# Shaping a minibinder for a TrmH family RNA methyltransferase

The target was a bacterial RNA methyltransferase of the TrmH family, and the sequence used may represent just one domain of it.

Target sequence: MEIVVVLDQLRSMYNVGSFFRTCDGAGVRELILTGYTATPPRKEISKTALSAEEHVPWRHFETIVEAMHHLRAEGYLLVAVEKNDASMDLRTFLPTLTKESRVACIFGNEKEGVHAEALALADAVVHLPMLGHKDSLNVAVSGGAFLYALRLA

Starting minibinder, 78 residues: RKSSSEKEEEKEEEKEELWADFVEKKNKLRREFEREKERAKENGESEEVLEEIRKNHSEKIAEVMQDYIQEVQEIRSR

Here is the predicted structure of the unmutated complex.
């Protein structure tokens, strides 16, 4: 399974660095940074990435829409990680994939989530089940949980 | 006979047709889902009934998506 990660305008450089580290650990093919998401080199990114930004391929697109069109043309299933009224539980989503699947996972802005234009282009919208009292996780923590669930399934 | 470039163009056209069909099927399921939710609310159905409608919708989408993924994979393997 080939995995690409797309960040829909993250505000925190610390979250960007955490994604680099998680992408390295989960064997993600590429980390795609969109819009105003900070790119390496930045000391704040390095603080949480711990040099992972030197090993994980990455590139920047001006918009999430541009990035998603490129990934679909490359054969990626476009999956937005977001909870809404029509989103699919991760446990329902995982059985749809094969070892040969190419999956682009879109994670959203810390305050706004995945933006509406990205949700409209996504092939699926998938959420992590929240089994306790909290409604959500930090986006980088969600990234770790989601990516390792894909990698280990 | 067809060149390698022409064969790749045909595969891309075939994948585009599959994607368009996939989108149409999802849109049909979304419309059915919205109608089911609206009727359940009009009938005063419980939150448990609404959750079952959401679960059934998710399962139908997953089936359509699994078919799409398999079809795209078949094209790639040729």
């Amino acid at each position: 399974m080939e995995i690409v990660v797309v960040l829909d305008q993250l505000r925190s450089m610390y979250n960007v660095g955490s994604f680099f580290r998680t992408c390295d650990g989960a064997g993600v093919r590429e980390l795609i940074l969109t819009g105003y998401t900070a790119t390496p080199p930045r000391k704040e990114i390095s603080k949480t990435a711990l040099s992972a930004e030197e090993h994980v391929p990455w590139r920047h697109f001006e918009t999430i829409v541009e990035a998603m069109h490129h990934l679909r043309a490359e054969g990626y299933l476009l999956v937005a990680v977001e909870k809404n009224d029509a989103s699919m539980d991760l446990r329902t989503f995982l059985p749809t994939l094969t070892k040969e699947s190419r999956v682009a996972c879109i994670f959203g802005n810390e305050k706004e989530g995945v933006h509406a234009e990205a949700l409209a282009l996504a092939d699926a919208v998938v959420h992590l089940p929240m089994l306790g009292h909290k409604d959500s996780l930090n986006v980088a923590v969600s990234g770790g949980a989601f990516l390792y669930a894909l990698r280990l399934a | 006979r067809k060149s390698s470039s022409e064969k790749e163009e045909e595969k891309e056209e075939e994948k585009e047709e599959l994607w368009a069909d996939f989108v149409e099927k999802k849109n049909k399921l979304r419309r059915e889902f919205e109608r089911e939710k609206e009727r359940a609310k009009e009938n005063g159905e419980s939150e448990e009934v609404l959750e079952e409608i959401r679960k059934n919708h998710s399962e139908k989408i997953a089936e359509v998506m699994q078919d799409y993924i398999q079809e795209v994979q078949e094209i790639r393997s040729r």

The binder laid two helices across a mixed site. Its first helix faced the target's charged Arg72, Asp85 and Asp123, while its second covered a largely nonpolar patch formed by the target's Leu77, Met88, Phe93, Thr96 and Ala124.

All structures and outcomes here are model predictions, untested by experiment. A script chose the changes, and each variant was built on and compared with the working design, the best one up to that point.

## 1. Positions 54, 62 and 76

The first variant put asparagine in place of the binder's Arg54, isoleucine in place of Ala62 and lysine in place of Arg76. Predicted affinity fell sharply, and the starting sequence remained the working design.

Arg54 had formed a salt bridge with the target's Asp85, Ala62 had rested against Met88, and Arg76 had hydrogen-bonded to the backbone of Gly75. The variant could not be placed reliably on the target. Isoleucine may have crowded Met88, but the changes could not be judged separately.

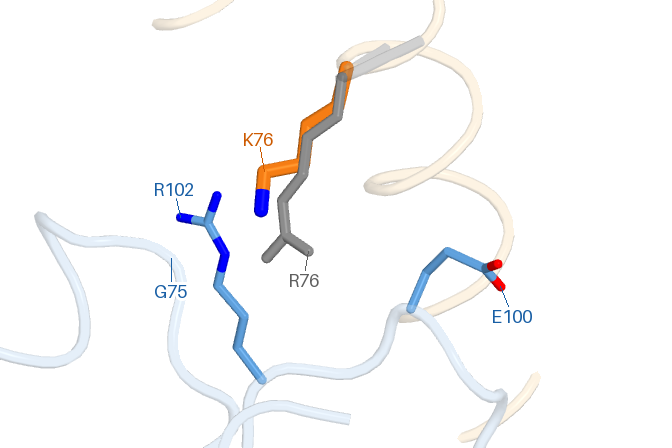
Lysine in place of Arg76, overlaid on the earlier pose near Gly75, Glu100 and Arg102, with the old side chain gray, the new one orange and target residues blue. Throughout, dashed lines are the polar contacts of just the one model drawn; the description keeps to bonds found in a majority of the models.

## 2. Position 61

Arginine in place of the binder's Ile61 was predicted to be highly damaging and was discarded.

Ile61 had nestled against the target's Met88, and with arginine there, no dependable binding arrangement emerged. The likely reason is that a charged group pays heavily for leaving water, and a methionine offers no opposite charge in return.

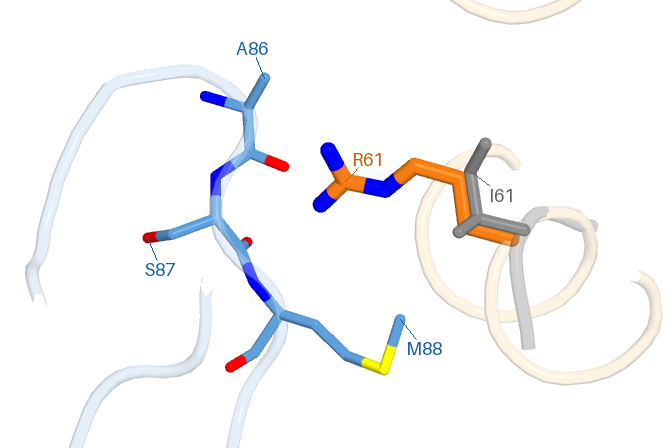
Arginine in place of Ile61, overlaid on the earlier pose beside the target's Ala86, Ser87 and Met88.

## 3. Positions 26, 73 and 76

With aspartate in place of Lys26, histidine in place of Gln73 and glutamine in place of Arg76, the binder badly underperformed in silico. The changes were dropped.

Lys26 had donated a hydrogen bond to the backbone of the target's Asp123, Gln73 had only grazed Glu100, and Arg76 had bonded to Gly75. The new complex was too uncertain to inspect. Aspartate was a plausible culprit, since it brought a negative charge near Asp123, though it was not tested alone.

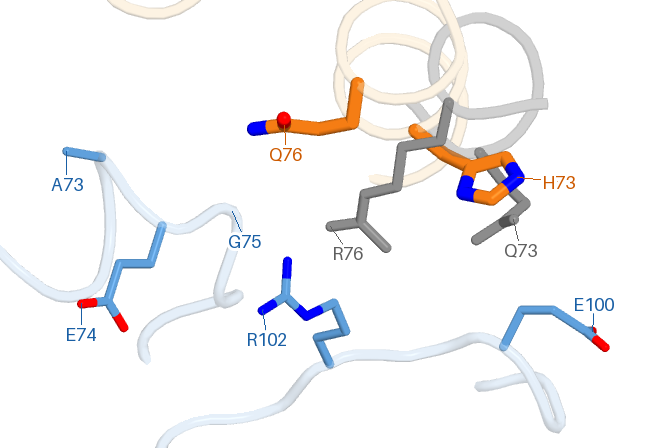
Glutamine in place of Arg76 and histidine in place of Gln73, with the target's Gly75, Glu100 and Arg102.

## 4. Position 69

Asparagine in place of the binder's Ile69 was predicted to boost binding, and this variant became the working design.

Isoleucine had lain against the target's Leu77 and Thr96. Asparagine instead hydrogen-bonded to the backbone of Thr96, which suggests that a polar partner suited this part of the patch better than extra nonpolar bulk. Elsewhere, the binder's Arg76 gained a bond to the backbone of Glu100, Trp19 traded its hydrogen bond to Asp123 for packing, and Met65 lost touch with Met88.

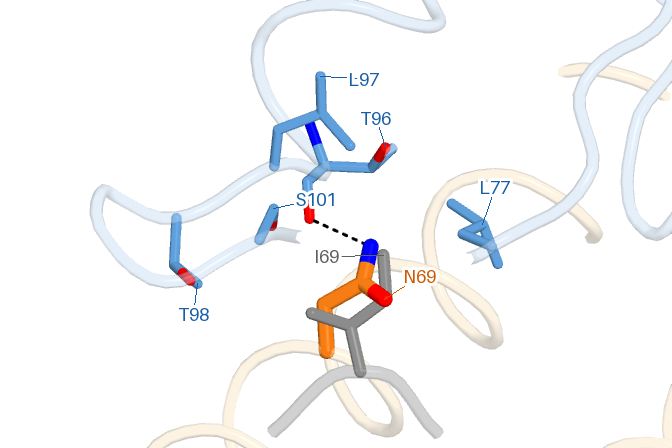
Asparagine in place of Ile69, near the target's Leu77, Thr96 and Thr98.

## 5. Positions 33 and 66

Next came histidine in place of Phe33 and asparagine in place of Gln66. This binder was predicted to bind far more weakly, so neither was kept.

Phe33 had covered the target's Ala86, while Gln66 had touched Thr96 and bonded to the backbone of Pro95. The variant had no convincing position on the target. A more polar ring at 33 or a shorter reach at 66 could each have contributed.

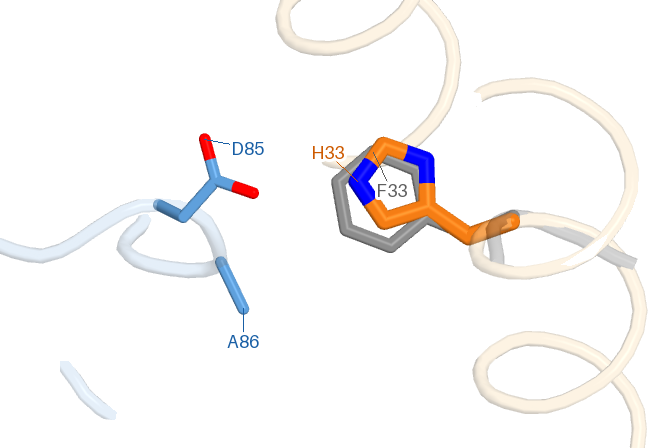
Histidine in place of Phe33, overlaid on the earlier pose by the target's Asp85 and Ala86.

## 6. Positions 19 and 61

Tyrosine in place of Trp19, together with methionine in place of Ile61, outperformed the working design in silico. Both changes were carried forward.

Like tryptophan, tyrosine lay against the target's Arg72 and Asp123, but it also hydrogen-bonded to both. Its hydroxyl can donate and accept such bonds, a good match for oppositely charged neighbours. Met61 preserved the nonpolar contact with Met88. Meanwhile, the binder's Met65 lost contact with Phe93, and Arg76 lost its bond to Glu100. The tyrosine offered the more visible explanation, but either change may have helped.

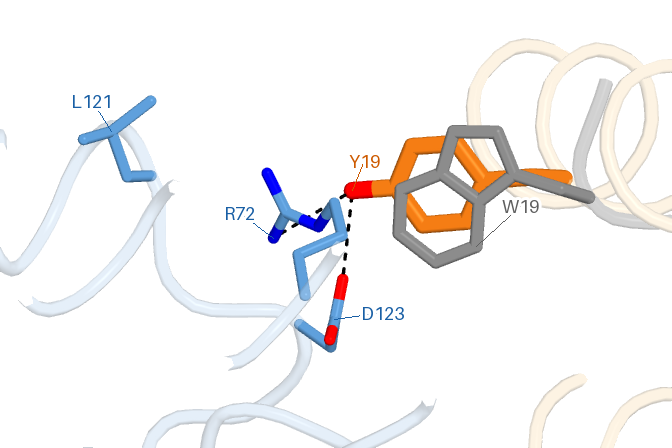
Tyrosine in place of Trp19, with the target's Arg72, Leu121 and Asp123.

## 7. Positions 61 and 69

This variant carried tryptophan in place of Met61 and leucine in place of Asn69. The pair was predicted to diminish binding greatly and was set aside.

Tryptophan retained the contact with the target's Met88 and reached Ala124. Leucine touched Leu77 but gave up the backbone bond to Thr96. The binder's Gln73 also lost its hydrogen bond and packing with Thr98, and Lys26 switched from the backbone of Asp123 to that of Ala122. The lost polar contacts fit the lesson of variant 4, although the bulky tryptophan may have shared the blame.

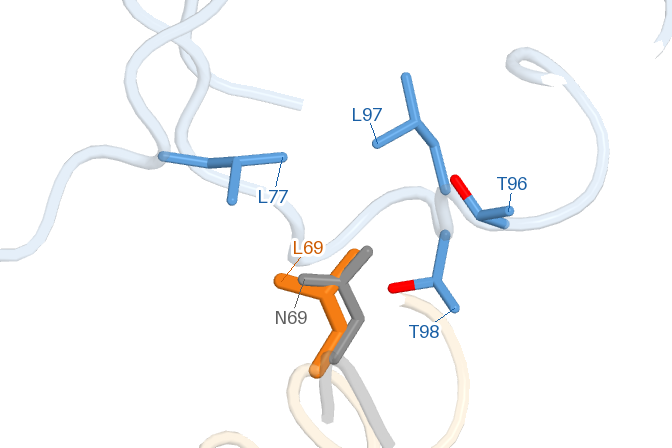
Leucine in place of Asn69, near the target's Leu77, Thr96 and Thr98.

## 8. Position 26

With tyrosine in place of the binder's Lys26, predicted affinity fell steeply. The lysine stayed.

The model no longer settled on a bound arrangement. Lysine's flexible, positively charged side chain had reached the backbone of the target's Asp123, and a rigid, neutral ring was probably a poor substitute beside that acidic residue.

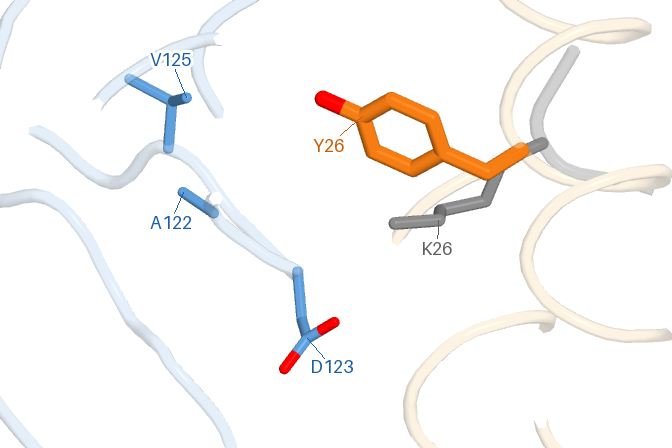
Tyrosine in place of Lys26, overlaid on the earlier pose near the target's Ala122, Asp123 and Val125.

## 9. Position 54

Leucine in place of the binder's Arg54 was predicted to be tolerated, with no clear gain, and was not adopted.

By this stage Arg54 only brushed the target's Asp85, so there was apparently little to lose. Leucine found a contact with Ala86, while the binder's Phe33 lost one with Asp85. The original salt bridge from position 54 seemed dispensable in this design.

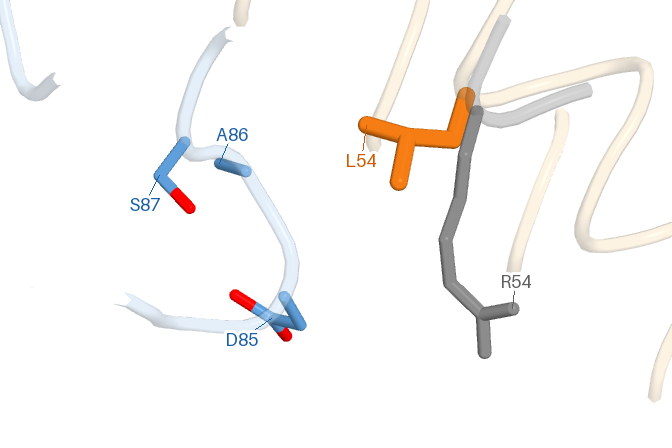
Leucine in place of Arg54, beside the target's Asp85, Ala86 and Ser87.

## 10. Positions 22, 54 and 69

Valine in place of Phe22, glycine in place of Arg54 and alanine in place of Asn69 were predicted to be severely damaging together. The working design stood.

The binder moved into a different pose. Position 22 left the target's Asp123 for Thr96, position 69 left Thr96 for Met88, and position 54 drifted from Asp85 to the fringe of Arg72. Shrinking these side chains may have removed features that held the helices in register, and glycine also tends to destabilize a helix.

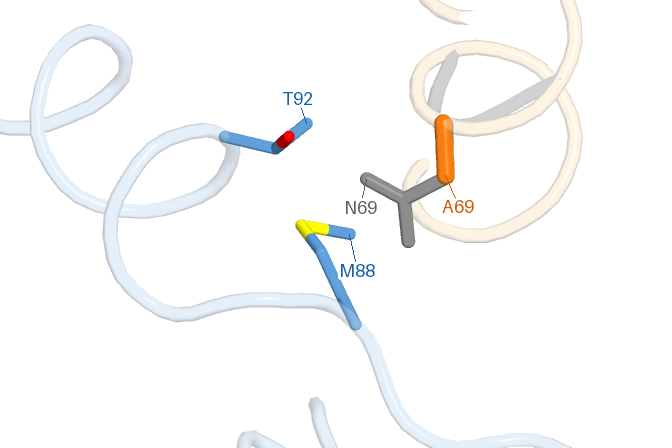
Alanine in place of Asn69 near the target's Met88 and Thr92, with the old binder overlaid on the new pose.

## 11. Positions 61 and 62

A binder with arginine in place of Met61 and glutamate in place of Ala62 was predicted to bind much more weakly and was not retained.

Both original residues had leaned on the target's Met88, and their replacements left the placement unresolved. This echoed variant 2, again suggesting that charge was unwelcome against that methionine, though glutamate's own effect remained unknown.

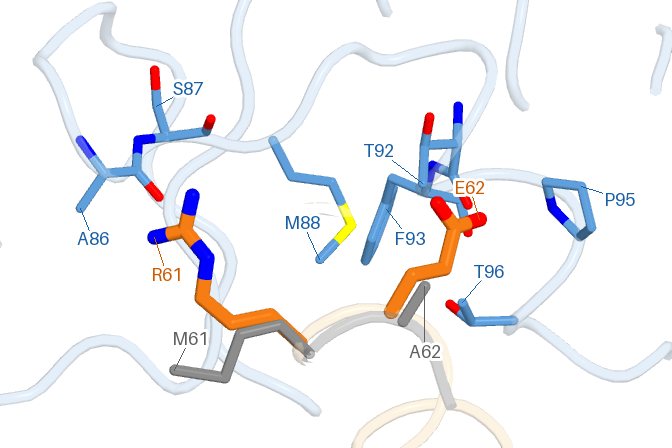
Arginine in place of Met61 and glutamate in place of Ala62, overlaid on the earlier pose around the target's Met88, Phe93 and Thr96.

## 12. Positions 22, 26 and 62

The changes here were leucine in place of Phe22, glutamate in place of Lys26 and proline in place of Ala62. The variant underperformed by a wide margin in silico and was discarded.

Phe22 and Lys26 had both engaged the target's Asp123, and Ala62 had touched Met88. No trustworthy complex was obtained. Glutamate could have repelled Asp123, proline could have kinked the second helix, and leucine lacked phenylalanine's broad face.

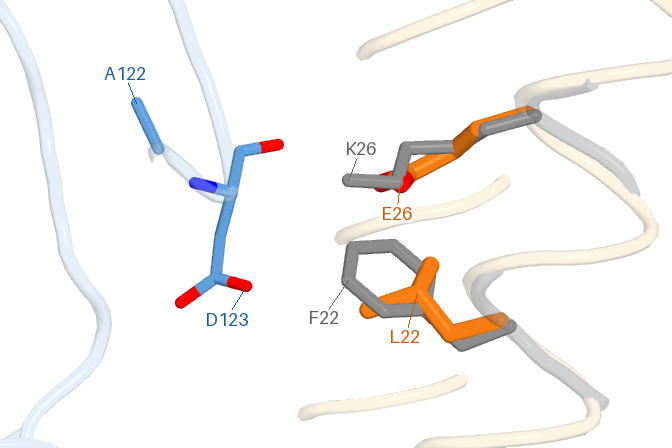
Glutamate in place of Lys26 and leucine in place of Phe22, overlaid on the earlier pose by the target's Ala122 and Asp123.

## 13. Positions 26, 54 and 76

Tyrosine in place of Lys26 returned, now with histidine in place of Arg54 and leucine in place of Arg76. Predicted affinity fell a long way, and none of the changes was kept.

The old residues had bonded to the target's Asp123, skimmed Asp85 and bonded to Gly75, respectively. Where the variant would sit was unclear. Tyr26 alone had produced a similar result in variant 8, so this revealed little about its companions.

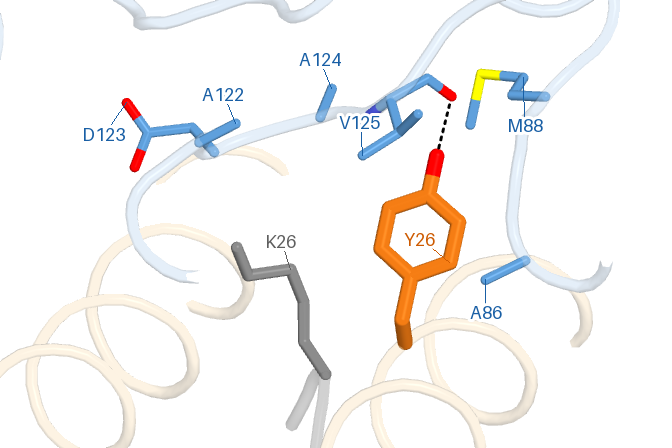
Tyrosine in place of Lys26, with target residues including Ala122, Asp123 and Ala124.

## 14. Positions 26, 57 and 65

Arginine in place of Lys26, phenylalanine in place of His57 and leucine in place of Met65 were predicted to be advantageous together. This became the working design.

Where lysine had bonded to the backbone of the target's Asp123, arginine packed against that residue, formed a salt bridge with it and hydrogen-bonded to the backbone of Ala122. Arginine's broad, charged tip is well suited to serving several oxygen atoms at once. Phe57 settled onto Ala86, which histidine had hardly reached. Leu65 kept the contacts with Leu77 and Thr96 and exchanged Ala124 for Phe93.

The binder's Arg30 also gained bonds to the backbones of Ala120 and Ala122, and Tyr68 bonded to Arg72 as Tyr19 lost its bond there. With so much shifting, no single change could claim the credit.

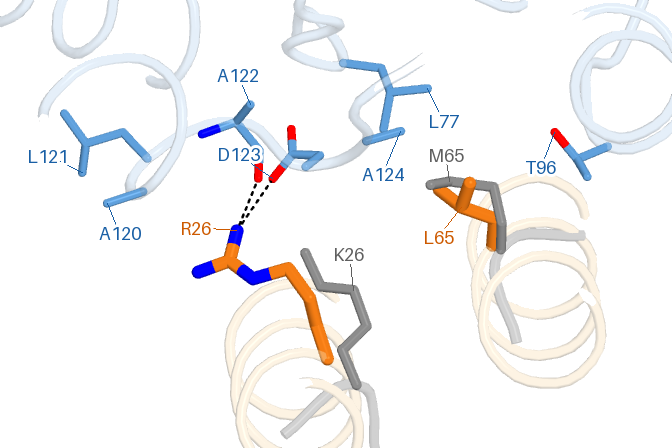
Leucine in place of Met65 and arginine in place of Lys26, with the target's Leu77, Thr96, Ala122 and Asp123.

## 15. Positions 66 and 76

Phenylalanine in place of Gln66 and asparagine in place of Arg76 left predicted affinity about level. The working design was unchanged.

Phenylalanine rested on the target's Thr96, as glutamine had. Asparagine made no lasting contact, giving up arginine's bond to Gly75 and its packing on Arg102, and the binder's Gln73 lost touch with Glu100. Removing a positive charge from beside Arg102 may have offset those losses.

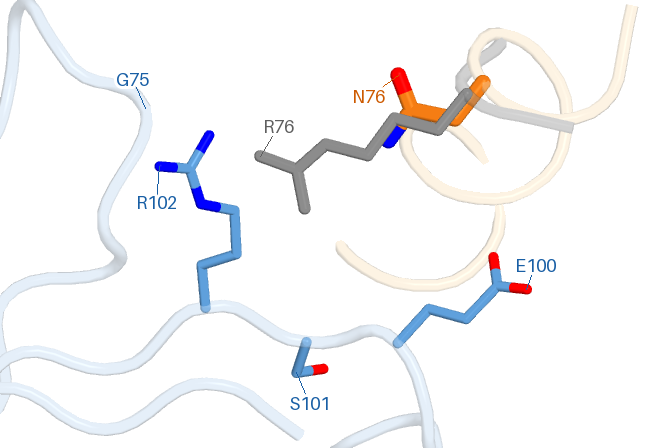
Asparagine in place of Arg76, near the target's Gly75, Glu100 and Arg102.

## 16. Position 20

Aspartate in place of the binder's Ala20 performed much like the working design in silico and was not taken up.

Neither residue made sustained contact with the target, which probably explains why the added charge mattered so little.

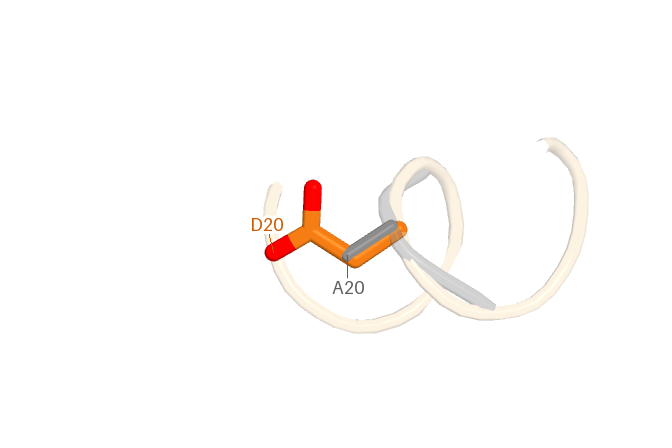
Aspartate in place of Ala20, with no target residue close enough to be drawn.

## The final design

The best design overall was variant 14, which carried Tyr19, Arg26, Phe57, Met61, Leu65 and Asn69. It was predicted to bind far more tightly than the starting design, with a confidently modelled interface.

Final sequence: RKSSSEKEEEKEEEKEELYADFVEKRNKLRREFEREKERAKENGESEEVLEEIRKNFSEKMAEVLQDYNQEVQEIRSR

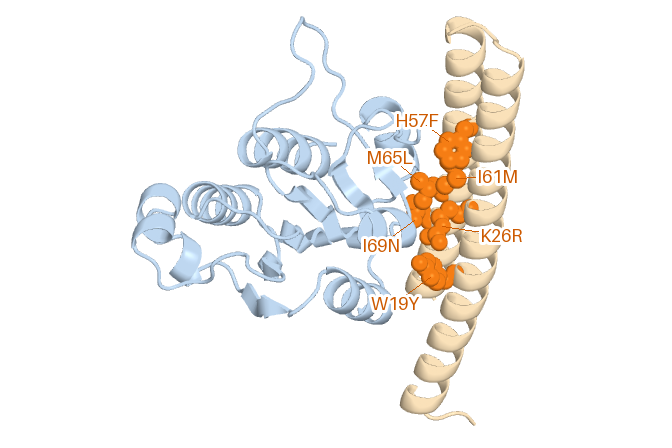
The whole final complex, with the target pale blue, the binder pale orange and side chains that differ from the start shown as orange spheres.

## What this target wants from a binder

Around the target's Asp123, the predictions favored a long, positive side chain at binder position 26, flanked by the aromatic Tyr19 and Phe22, with Arg30 reaching the nearby backbone. Tyrosine at 26 was predicted to be damaging by itself, and both variants with an acid there also fared badly.

Across the target's Leu77, Met88 and Phe93, they favored nonpolar residues of modest size: isoleucine or methionine at binder position 61, alanine at 62 and leucine or methionine at 65. Charge at 61 was best avoided, even though Met61 was not among the final modelled contacts. The binder's Phe33 and Phe57 covered the target's Ala86, while Lys37 paired with Asp85.

Toward the end of the second helix, the predictions favored polar partners, above all asparagine at binder position 69 for the backbone of Thr96. Nearby, the binder's Gln73 bonded to Thr98 and Tyr68 to Arg72. Positions 20, 54, 66 and 76 each accepted a substitution with little predicted effect, while proline and glycine in the second helix appeared only in variants that did much worse in silico.